Reading a nanobody interface, residue by residue

We begin with a 124-residue nanobody modelled against a bacterial 4a-hydroxytetrahydrobiopterin dehydratase. Its CDR2 loop rests on a target helix, while CDR3 reaches from that helix to the end of the target chain.

The target sequence: MTIPEHWTETDHLLTREFTFANFVEAVEFVNNILPLAERAQHHPDIDIYGYKHVRVKLTTHDAGHTVTEKDTALAAEINHLLR

The starting nanobody: EVQLVESGGGLVQPGGSLTLSCAASGFDIEYRAMAWYRQAPGKKRELVAGIYIIGVGKYMDSVKGRFTISRDNAKNSVYLQMNSLRAEDTAVYYCATSTVLILGDGFFKNLDLWGQGTLVTVSS

The predicted pose of the binder on its target:
């Protein structure tokens, strides 16, 4: 199980932060995540803060709140939204 | 097969109006930011207007107040209402979108799906 590029695993969470030009684009990014999470039937915690920053956190609750392949797979899919 | 098809171009006098339409097939525009670009002869393509998934429009400075971008997800279509047309608006207009984002570049750059274009000529 490989941690996808730009993600960090700490305290049983897989986390990446993103910064956009403004609030509209931060919200737009979250809408791009929606179909990926629905298809995977696995949903991240998402924070929009400082109006332009998005923090995405992944963990698997039914595995004792630890990072599993469900988390790393969705993180990789989220990375594929980006070039 | 995914496709974008523009329509509504034509010849119009300065000060006139046109509505451009872009019909998408093979995918749903509901989860995509959509854009109109234009290219005049001998010039680079330039972003005219973009519309985010949430319906907010973004415009180049020279068309603000004259052009309006809109989307109709039920018809899988995007529109560009062009008012107060000027000779410098003469161009081939393209509908476009992207399947990916480039972090830091925004949503309307480096688009990878394009229509064939519709010609708008603004002439006396």
């Amino acid at each position: 199980m490989t941690i996808p590029e730009h993600w960090t695993e700490t305290d049983h969470l897989l986390t990446r932060e993103f910064t956009f030009a403004n609030f509209v684009e931060a919200v737009e990014f979250v809408n791009n995540i929606l179909p990926l999470a629905e298809r995977a039937q696995h949903h991240p915690d998402i924070d929009i803060y400082g109006y332009k920053h998005v923090r995405v956190k992944l963990t698997t609750h039914d595995a004792g709140h630890t990072v599993t392949e469900k988390d790393t797979a969705l993180a990789a899919e989220i990375n594929h939204l980006l070039r | 097969e995914v496709q974008l098809v523009e329509s509504g171009g034509g010849l119009v006098q300065p000060g006139g109006s046109l509505t451009l339409s872009c019909a998408a097939s093979g995918f749903d525009i509901e989860y995509r930011a959509m854009a109109w670009y234009r290219q005049a002869p001998g010039k680079k393509r330039e972003l005219v207007a973009g519309i985010y998934i949430i319906g907010v429009g973004k415009y180049m400075d020279s068309v603000k107040g004259r052009f309006t971008i809109s989307r109709d997800n039920a018809k899988n279509s995007v529109y560009l209402q062009m008012n107060s047309l000027r000779a410098e608006d003469t161009a081939v207009y393209y509908c476009a979108t992207s399947t990916v984002l480039i972090l830091g570049d925004g949503f309307f750059k480096n688009l990878d799906l394009w229509g064939q274009g519709t010609l708008v000529t603004v002439s006396s």

Every structure and binding effect here is computed, not measured. Numbering is sequential along each chain, with no antibody scheme.

In CDR2, Tyr52 and Ile53 cover target Val24, Glu25, Glu28 and Asn31. In CDR3, Val100, Leu101 and Ile102 gather around the target's tail, Leu81 to Arg83. Leu103 meets target Phe20 and Leu82, and Phe107 lies against the two glutamates.

Our first step pairs I53T with V100L. Ile53 touches target Glu28 and Asn31, with a backbone hydrogen bond to Glu28, and Val100 touches target Leu81 and Arg83. Our model suggests that the pair enhances recognition of the target, so both carry forward. Thr53 keeps the backbone bond and adds hydrogen bonds to Glu28 and Asn31, Leu100 keeps valine's partners, and binder Tyr31 reaches target Leu34. A hydroxyl plausibly suits this polar spot, though we cannot separate the two replacements.

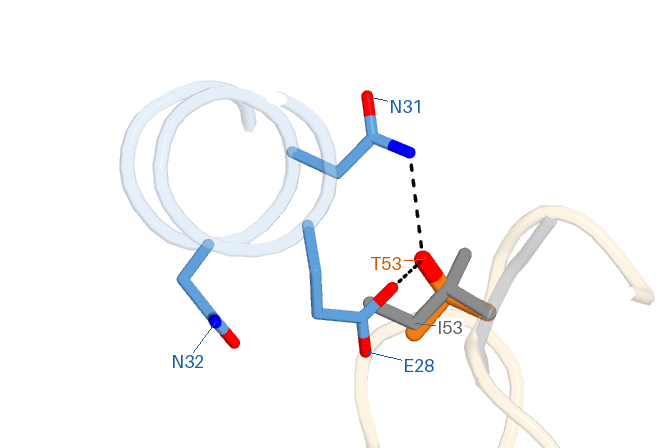
I53T beside target Glu28, Asn31 and Asn32, with the old side chain gray, the new one orange and target residues blue. These views use one predicted model apiece and draw its polar contacts as dashes; the text follows the consensus of the predictions, so the two can differ.

Next, T53R replaces the threonine bonded to target Glu28 and Asn31. Per the model, binding moves downward relative to the best design so far, and threonine stays. No reliable pose emerges, but arginine may be too long here, even with a glutamate nearby.

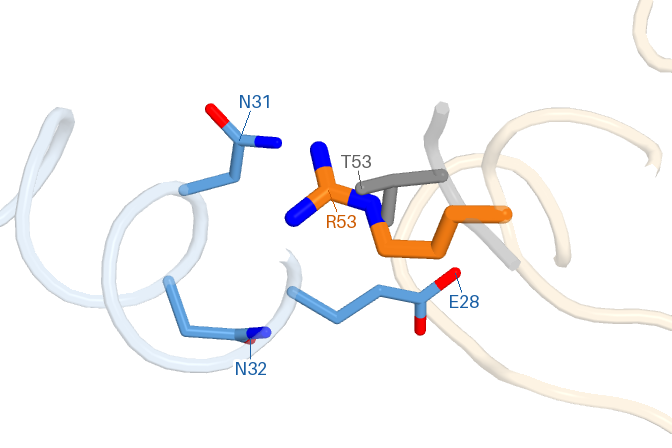
T53R with target Glu28, Asn31 and Asn32.

Now consider F107R, where the original ring lies against target Glu25, Glu28 and Phe29. Predicted binding is greatly diminished, so we keep phenylalanine. The variant cannot be placed with confidence; presumably a complementary charge does not make up for a broad, flat packing surface.

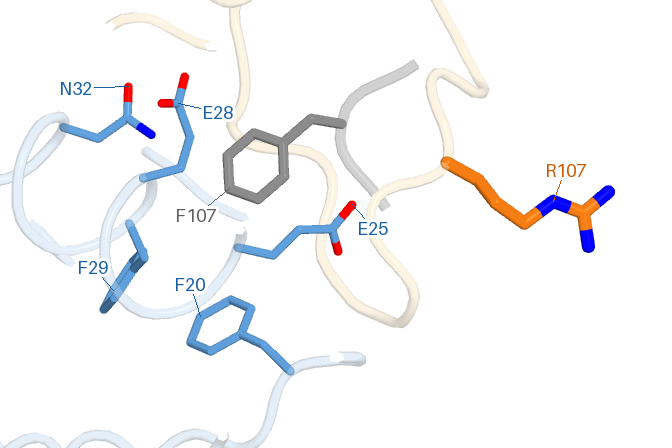
F107R laid onto the earlier design's pose, with target Phe20, Glu25, Glu28 and Phe29.

L103V shortens the leucine touching target Phe20 and Leu82. The computed verdict is detrimental, and leucine remains. Valine keeps Leu82 but loses Phe20, suggesting that it takes leucine's length to span this hydrophobic patch.

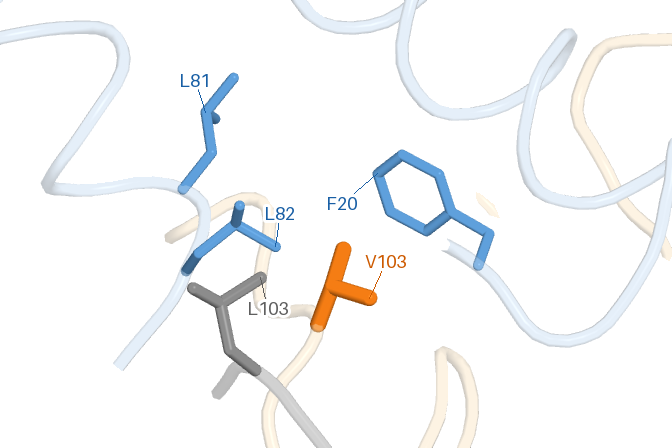
L103V with target Phe20, Leu81 and Leu82, the old binder laid onto the new pose.

We then combine T53S and I102Y. Thr53 bonds to target Glu28 and Asn31, and Ile102 rests on target Arg83. The combination is predicted to improve binding, and we adopt it. Serine preserves the hydrogen bonds, while Tyr102 meets target Phe20 and Leu82 and pairs its backbone with Leu81. Binder Tyr31 and Ile54 also gain contact with Asn31, and the Ile54 backbone bonds to Glu28. Either a closer fit on the helix or the new aromatic packing could be responsible.

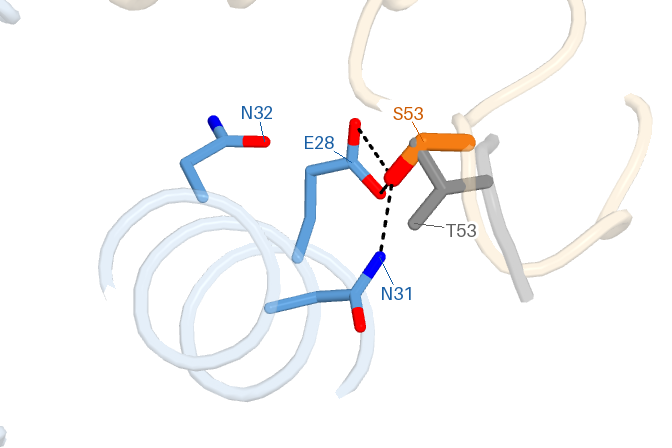
T53S with target Glu28, Asn31 and Asn32.

Y31M and Y52N exchange two binder tyrosines. Tyr31 covers target Asn31, Leu34 and Pro35, while Tyr52 covers Val24, Glu25 and Glu28 and hydrogen bonds to Glu25. Against the best design so far, the modelled outcome is a large loss, and neither is kept. There is no trustworthy pose, and this step alone cannot tell us which ring matters.

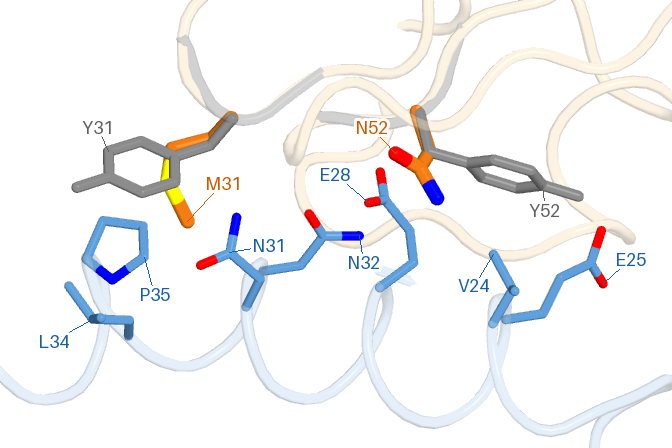
Y31M and Y52N laid onto the earlier design's pose, with target Val24, Glu25, Glu28, Asn31, Leu34 and Pro35.

S53R, L100F and L101E arrive together. Ser53 bonds to target Glu28 and Asn31, Leu100 grazes the target's tail, and Leu101 touches target Asn32 and Leu81, pairing backbones with the latter. Our model suggests that the trio severely hinders recognition, so we set it aside. The pose is uncertain. Arginine at 53 has already fared poorly alone, but the other two may contribute.

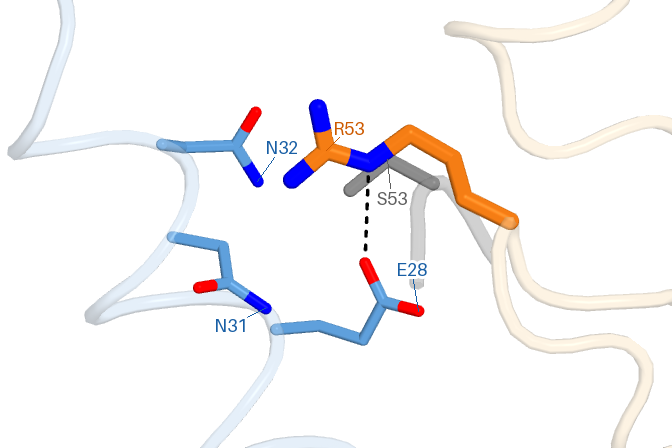
S53R with target Glu28, Asn31 and Asn32.

In CDR1, A33K replaces an alanine that just brushes target Glu28. Computed binding moves sharply downward, and alanine stays. Lysine only skims target Glu25 and Glu28, while binder Phe107 loses its packing on both and Tyr31 loses target Leu34. The long side chain seems to disturb its neighbours without earning a salt bridge.

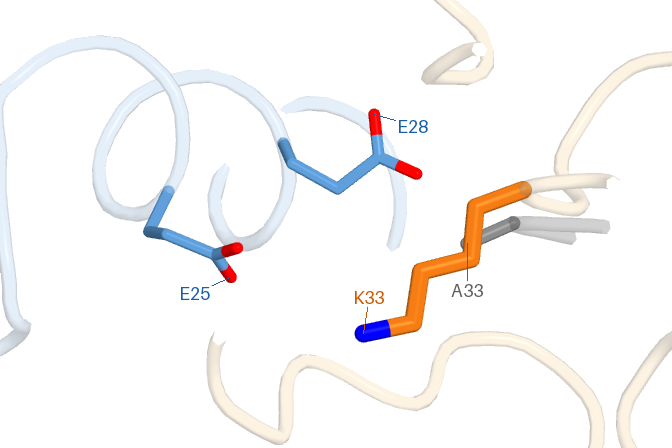
A33K with target Glu25 and Glu28.

Here we examine Y52N alone, replacing the ring that lies over target Val24, Glu25 and Glu28. Binding is expected to be greatly diminished, so tyrosine remains. We have no dependable pose, but asparagine probably cannot supply both the broad packing and the hydrogen bond to Glu25. This replacement could be enough to explain the earlier double tyrosine result.

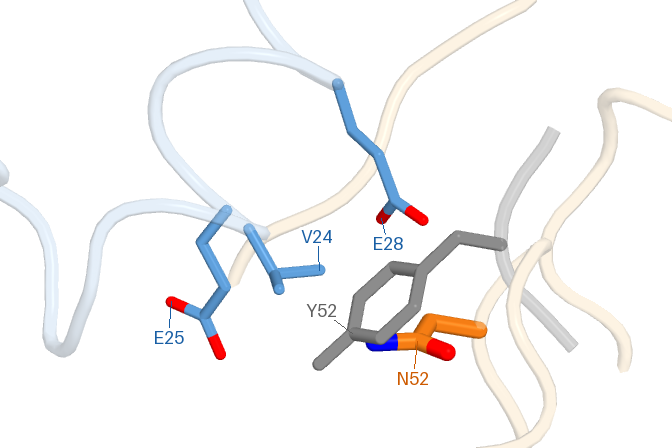
Y52N with target Val24, Glu25 and Glu28.

Back in CDR3, we try L100G, L101V and Y102E. Leu100 grazes the tail, Leu101 touches target Asn32 and Leu81, and Tyr102 touches target Phe20 and Leu82; the latter two binder residues also bond to the Leu81 backbone. The predicted verdict is beneficial, and all three carry forward.

The Gly100 backbone now bonds to target Arg83, Val101 pairs backbones with Leu81 and Arg83, and Glu102 only brushes Arg83. Binder Ser98 and the Asn110 backbone also bond to that arginine, and Phe107 gains Phe20. The loop appears to trade side-chain packing for hydrogen bonds, though no single replacement can claim the credit.

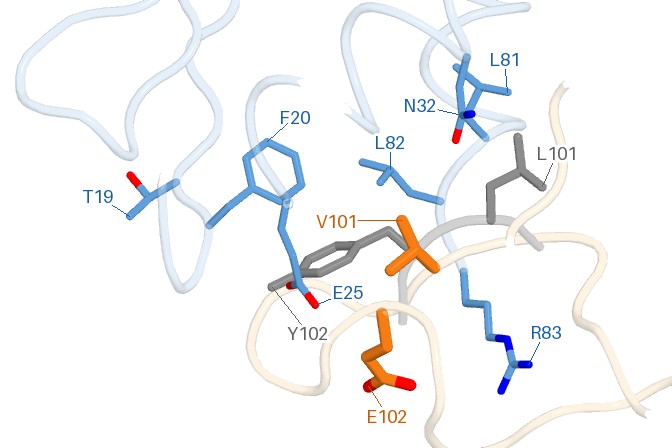
L101V and Y102E with target Phe20, Asn32, Leu81, Leu82 and Arg83.

E102I restores the starting residue where glutamate makes only glancing contact with target Arg83. In the model, this improves binding, and we keep it. Ile102 lies against Arg83, and binder Asp112 gains both packing and a salt bridge there. Arginine has a hydrocarbon stem as well as a charged tip, and this arrangement probably serves both.

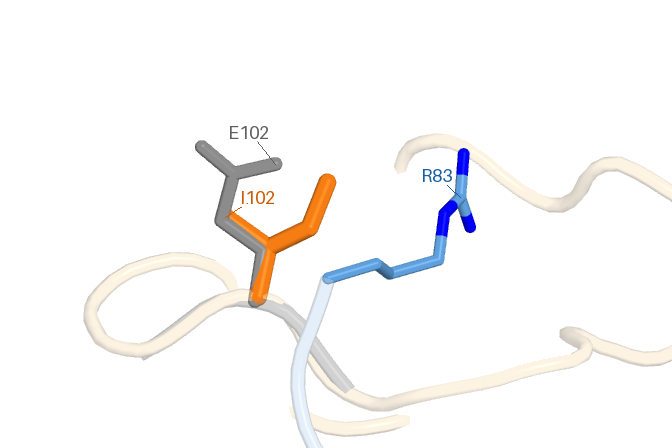
E102I with target Arg83.

G100I adds a branched side chain where glycine now lightly touches target Leu81 and Arg83. Compared with the best design so far, the predicted outcome is a large loss, so glycine stays. Isoleucine contacts Leu82 and Arg83, but that arginine loses its bonds to binder Ser98 and Asn110 and its packing with Asp112. Earlier designs accommodate valine and leucine here, so the need for glycine likely belongs to this newer network.

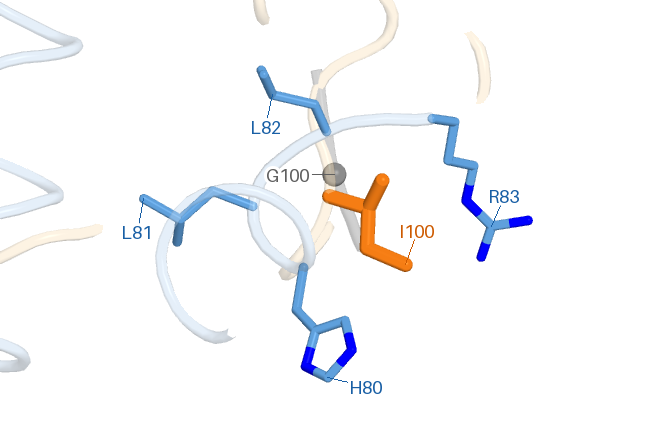
G100I with target His80, Leu81, Leu82 and Arg83.

Now take S98G, V101P and F107I. Ser98 bonds to target Arg83, Val101 pairs with the tail's backbone, and Phe107 covers target Phe20, Glu25, Glu28 and Phe29. Our model suggests that these strongly hinder recognition, and none is retained. Gly98 makes no steady contact, Pro101 touches Leu82 and Arg83 without the backbone bonds, and Ile107 keeps only Glu28. Binder Asp112 also loses its hold on Arg83. Proline has no backbone NH to donate, which may hurt, but all three replacements remove something.

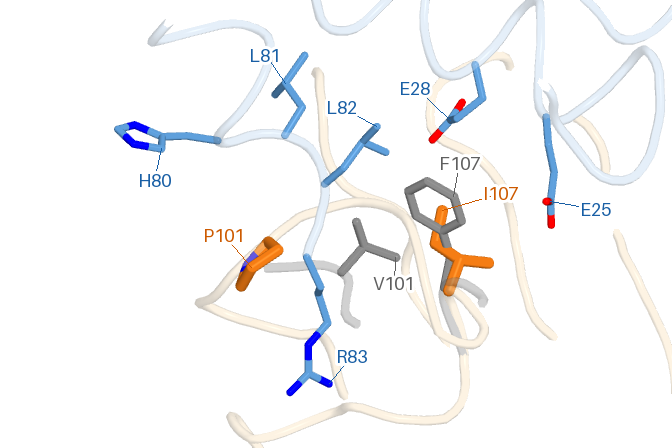
V101P and F107I with target Glu25, Glu28 and His80 to Arg83, the old binder laid onto the new pose.

R32Y changes a binder arginine that scarcely reaches target Glu28. Per the model, binding moves steeply downward, so arginine remains. Tyrosine merely grazes target Glu28 and Asn32. Binder Ala33 gains a backbone bond to Glu28, but Ile54 loses its own, and both Ile54 and Tyr31 lose their packing against target Asn31. A residue with little direct contact may still position its neighbours.

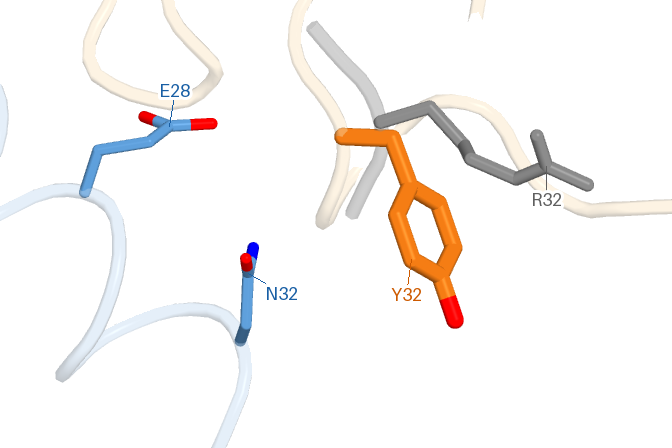
R32Y with target Glu28 and Asn32.

We turn to Y31D with L103V. Binder Tyr31 rests on target Asn31, Leu34 and Pro35, with a backbone bond to Asn32, and Leu103 spans target Phe20 and Leu82. Modelled binding is greatly diminished, and we keep neither. Aspartate only brushes Asn32 and Pro35, valine again loses Phe20, and binder Ser53 loses its bond to Asn31. L103V alone costs less in an earlier design, so losing the ring probably adds to the damage.

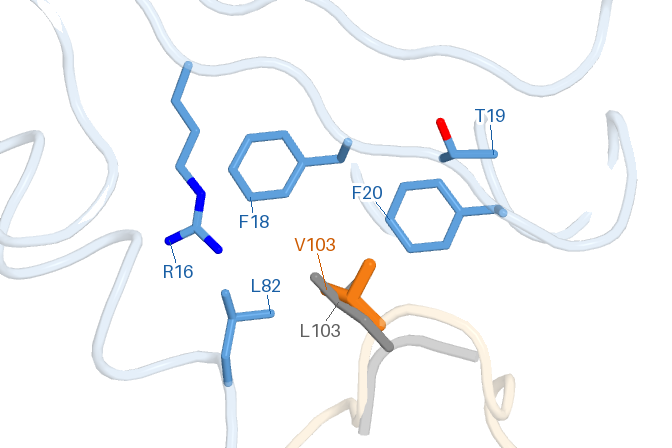
L103V with target Arg16, Phe18, Thr19, Phe20 and Leu82.

We revisit F107R, with the ring now touching target Phe20 as well as Glu25, Glu28 and Phe29. The computed verdict is strongly detrimental, and phenylalanine stays. This time arginine forms salt bridges with both glutamates, plus packing and a backbone bond at Glu25. Yet it gives up both target rings, and binder Asp112 loses its packing on Arg83. Surface salt bridges compete with water, and apparently do not repay the lost aromatic contact.

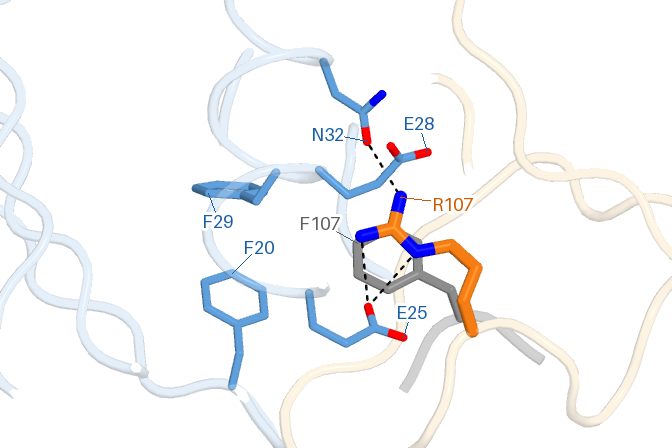
F107R with target Phe20, Glu25, Glu28 and Phe29.

The best design overall is the one reached with E102I. It differs from the start by I53S, V100G and L101V, and is predicted to bind far better.

Its sequence: EVQLVESGGGLVQPGGSLTLSCAASGFDIEYRAMAWYRQAPGKKRELVAGIYSIGVGKYMDSVKGRFTISRDNAKNSVYLQMNSLRAEDTAVYYCATSTGVILGDGFFKNLDLWGQGTLVTVSS

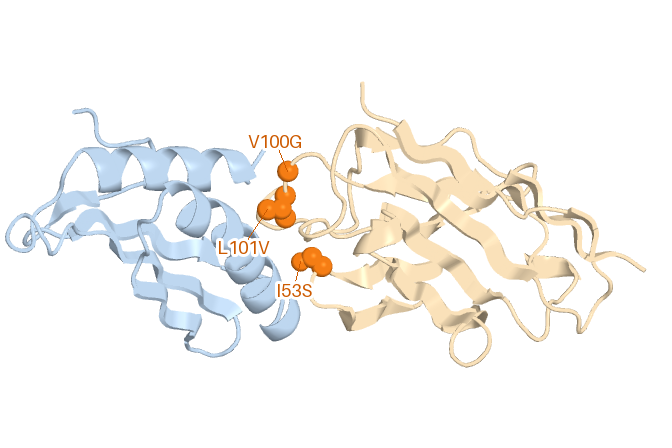
The whole final complex, target pale blue and binder pale orange, with side chains that differ from the start as orange spheres.

So what does this target want? Along its helix, the predictions favor aromatic cover: binder Tyr52 over target Val24, Glu25 and Glu28, Phe107 reaching target Phe20 and Phe29, and probably Tyr31 over target Leu34 and Pro35. They lean toward a small hydroxyl side chain at binder position 53, bonding to Glu28 and Asn31, and prefer leucine's reach at 103 to bridge Phe20 and Leu82.

At the target's tail, they favor backbone pairing through binder Val101 and glycine at 100, with Ser98, Ile102, Asn110 and Asp112 surrounding target Arg83. They disfavor bulk at position 100 within that network, tyrosine in place of binder Arg32, and giving up the interface rings. And however inviting the target's glutamates look, the predictions advise against pursuing them with lysine at binder position 33 or arginine at 53 or 107.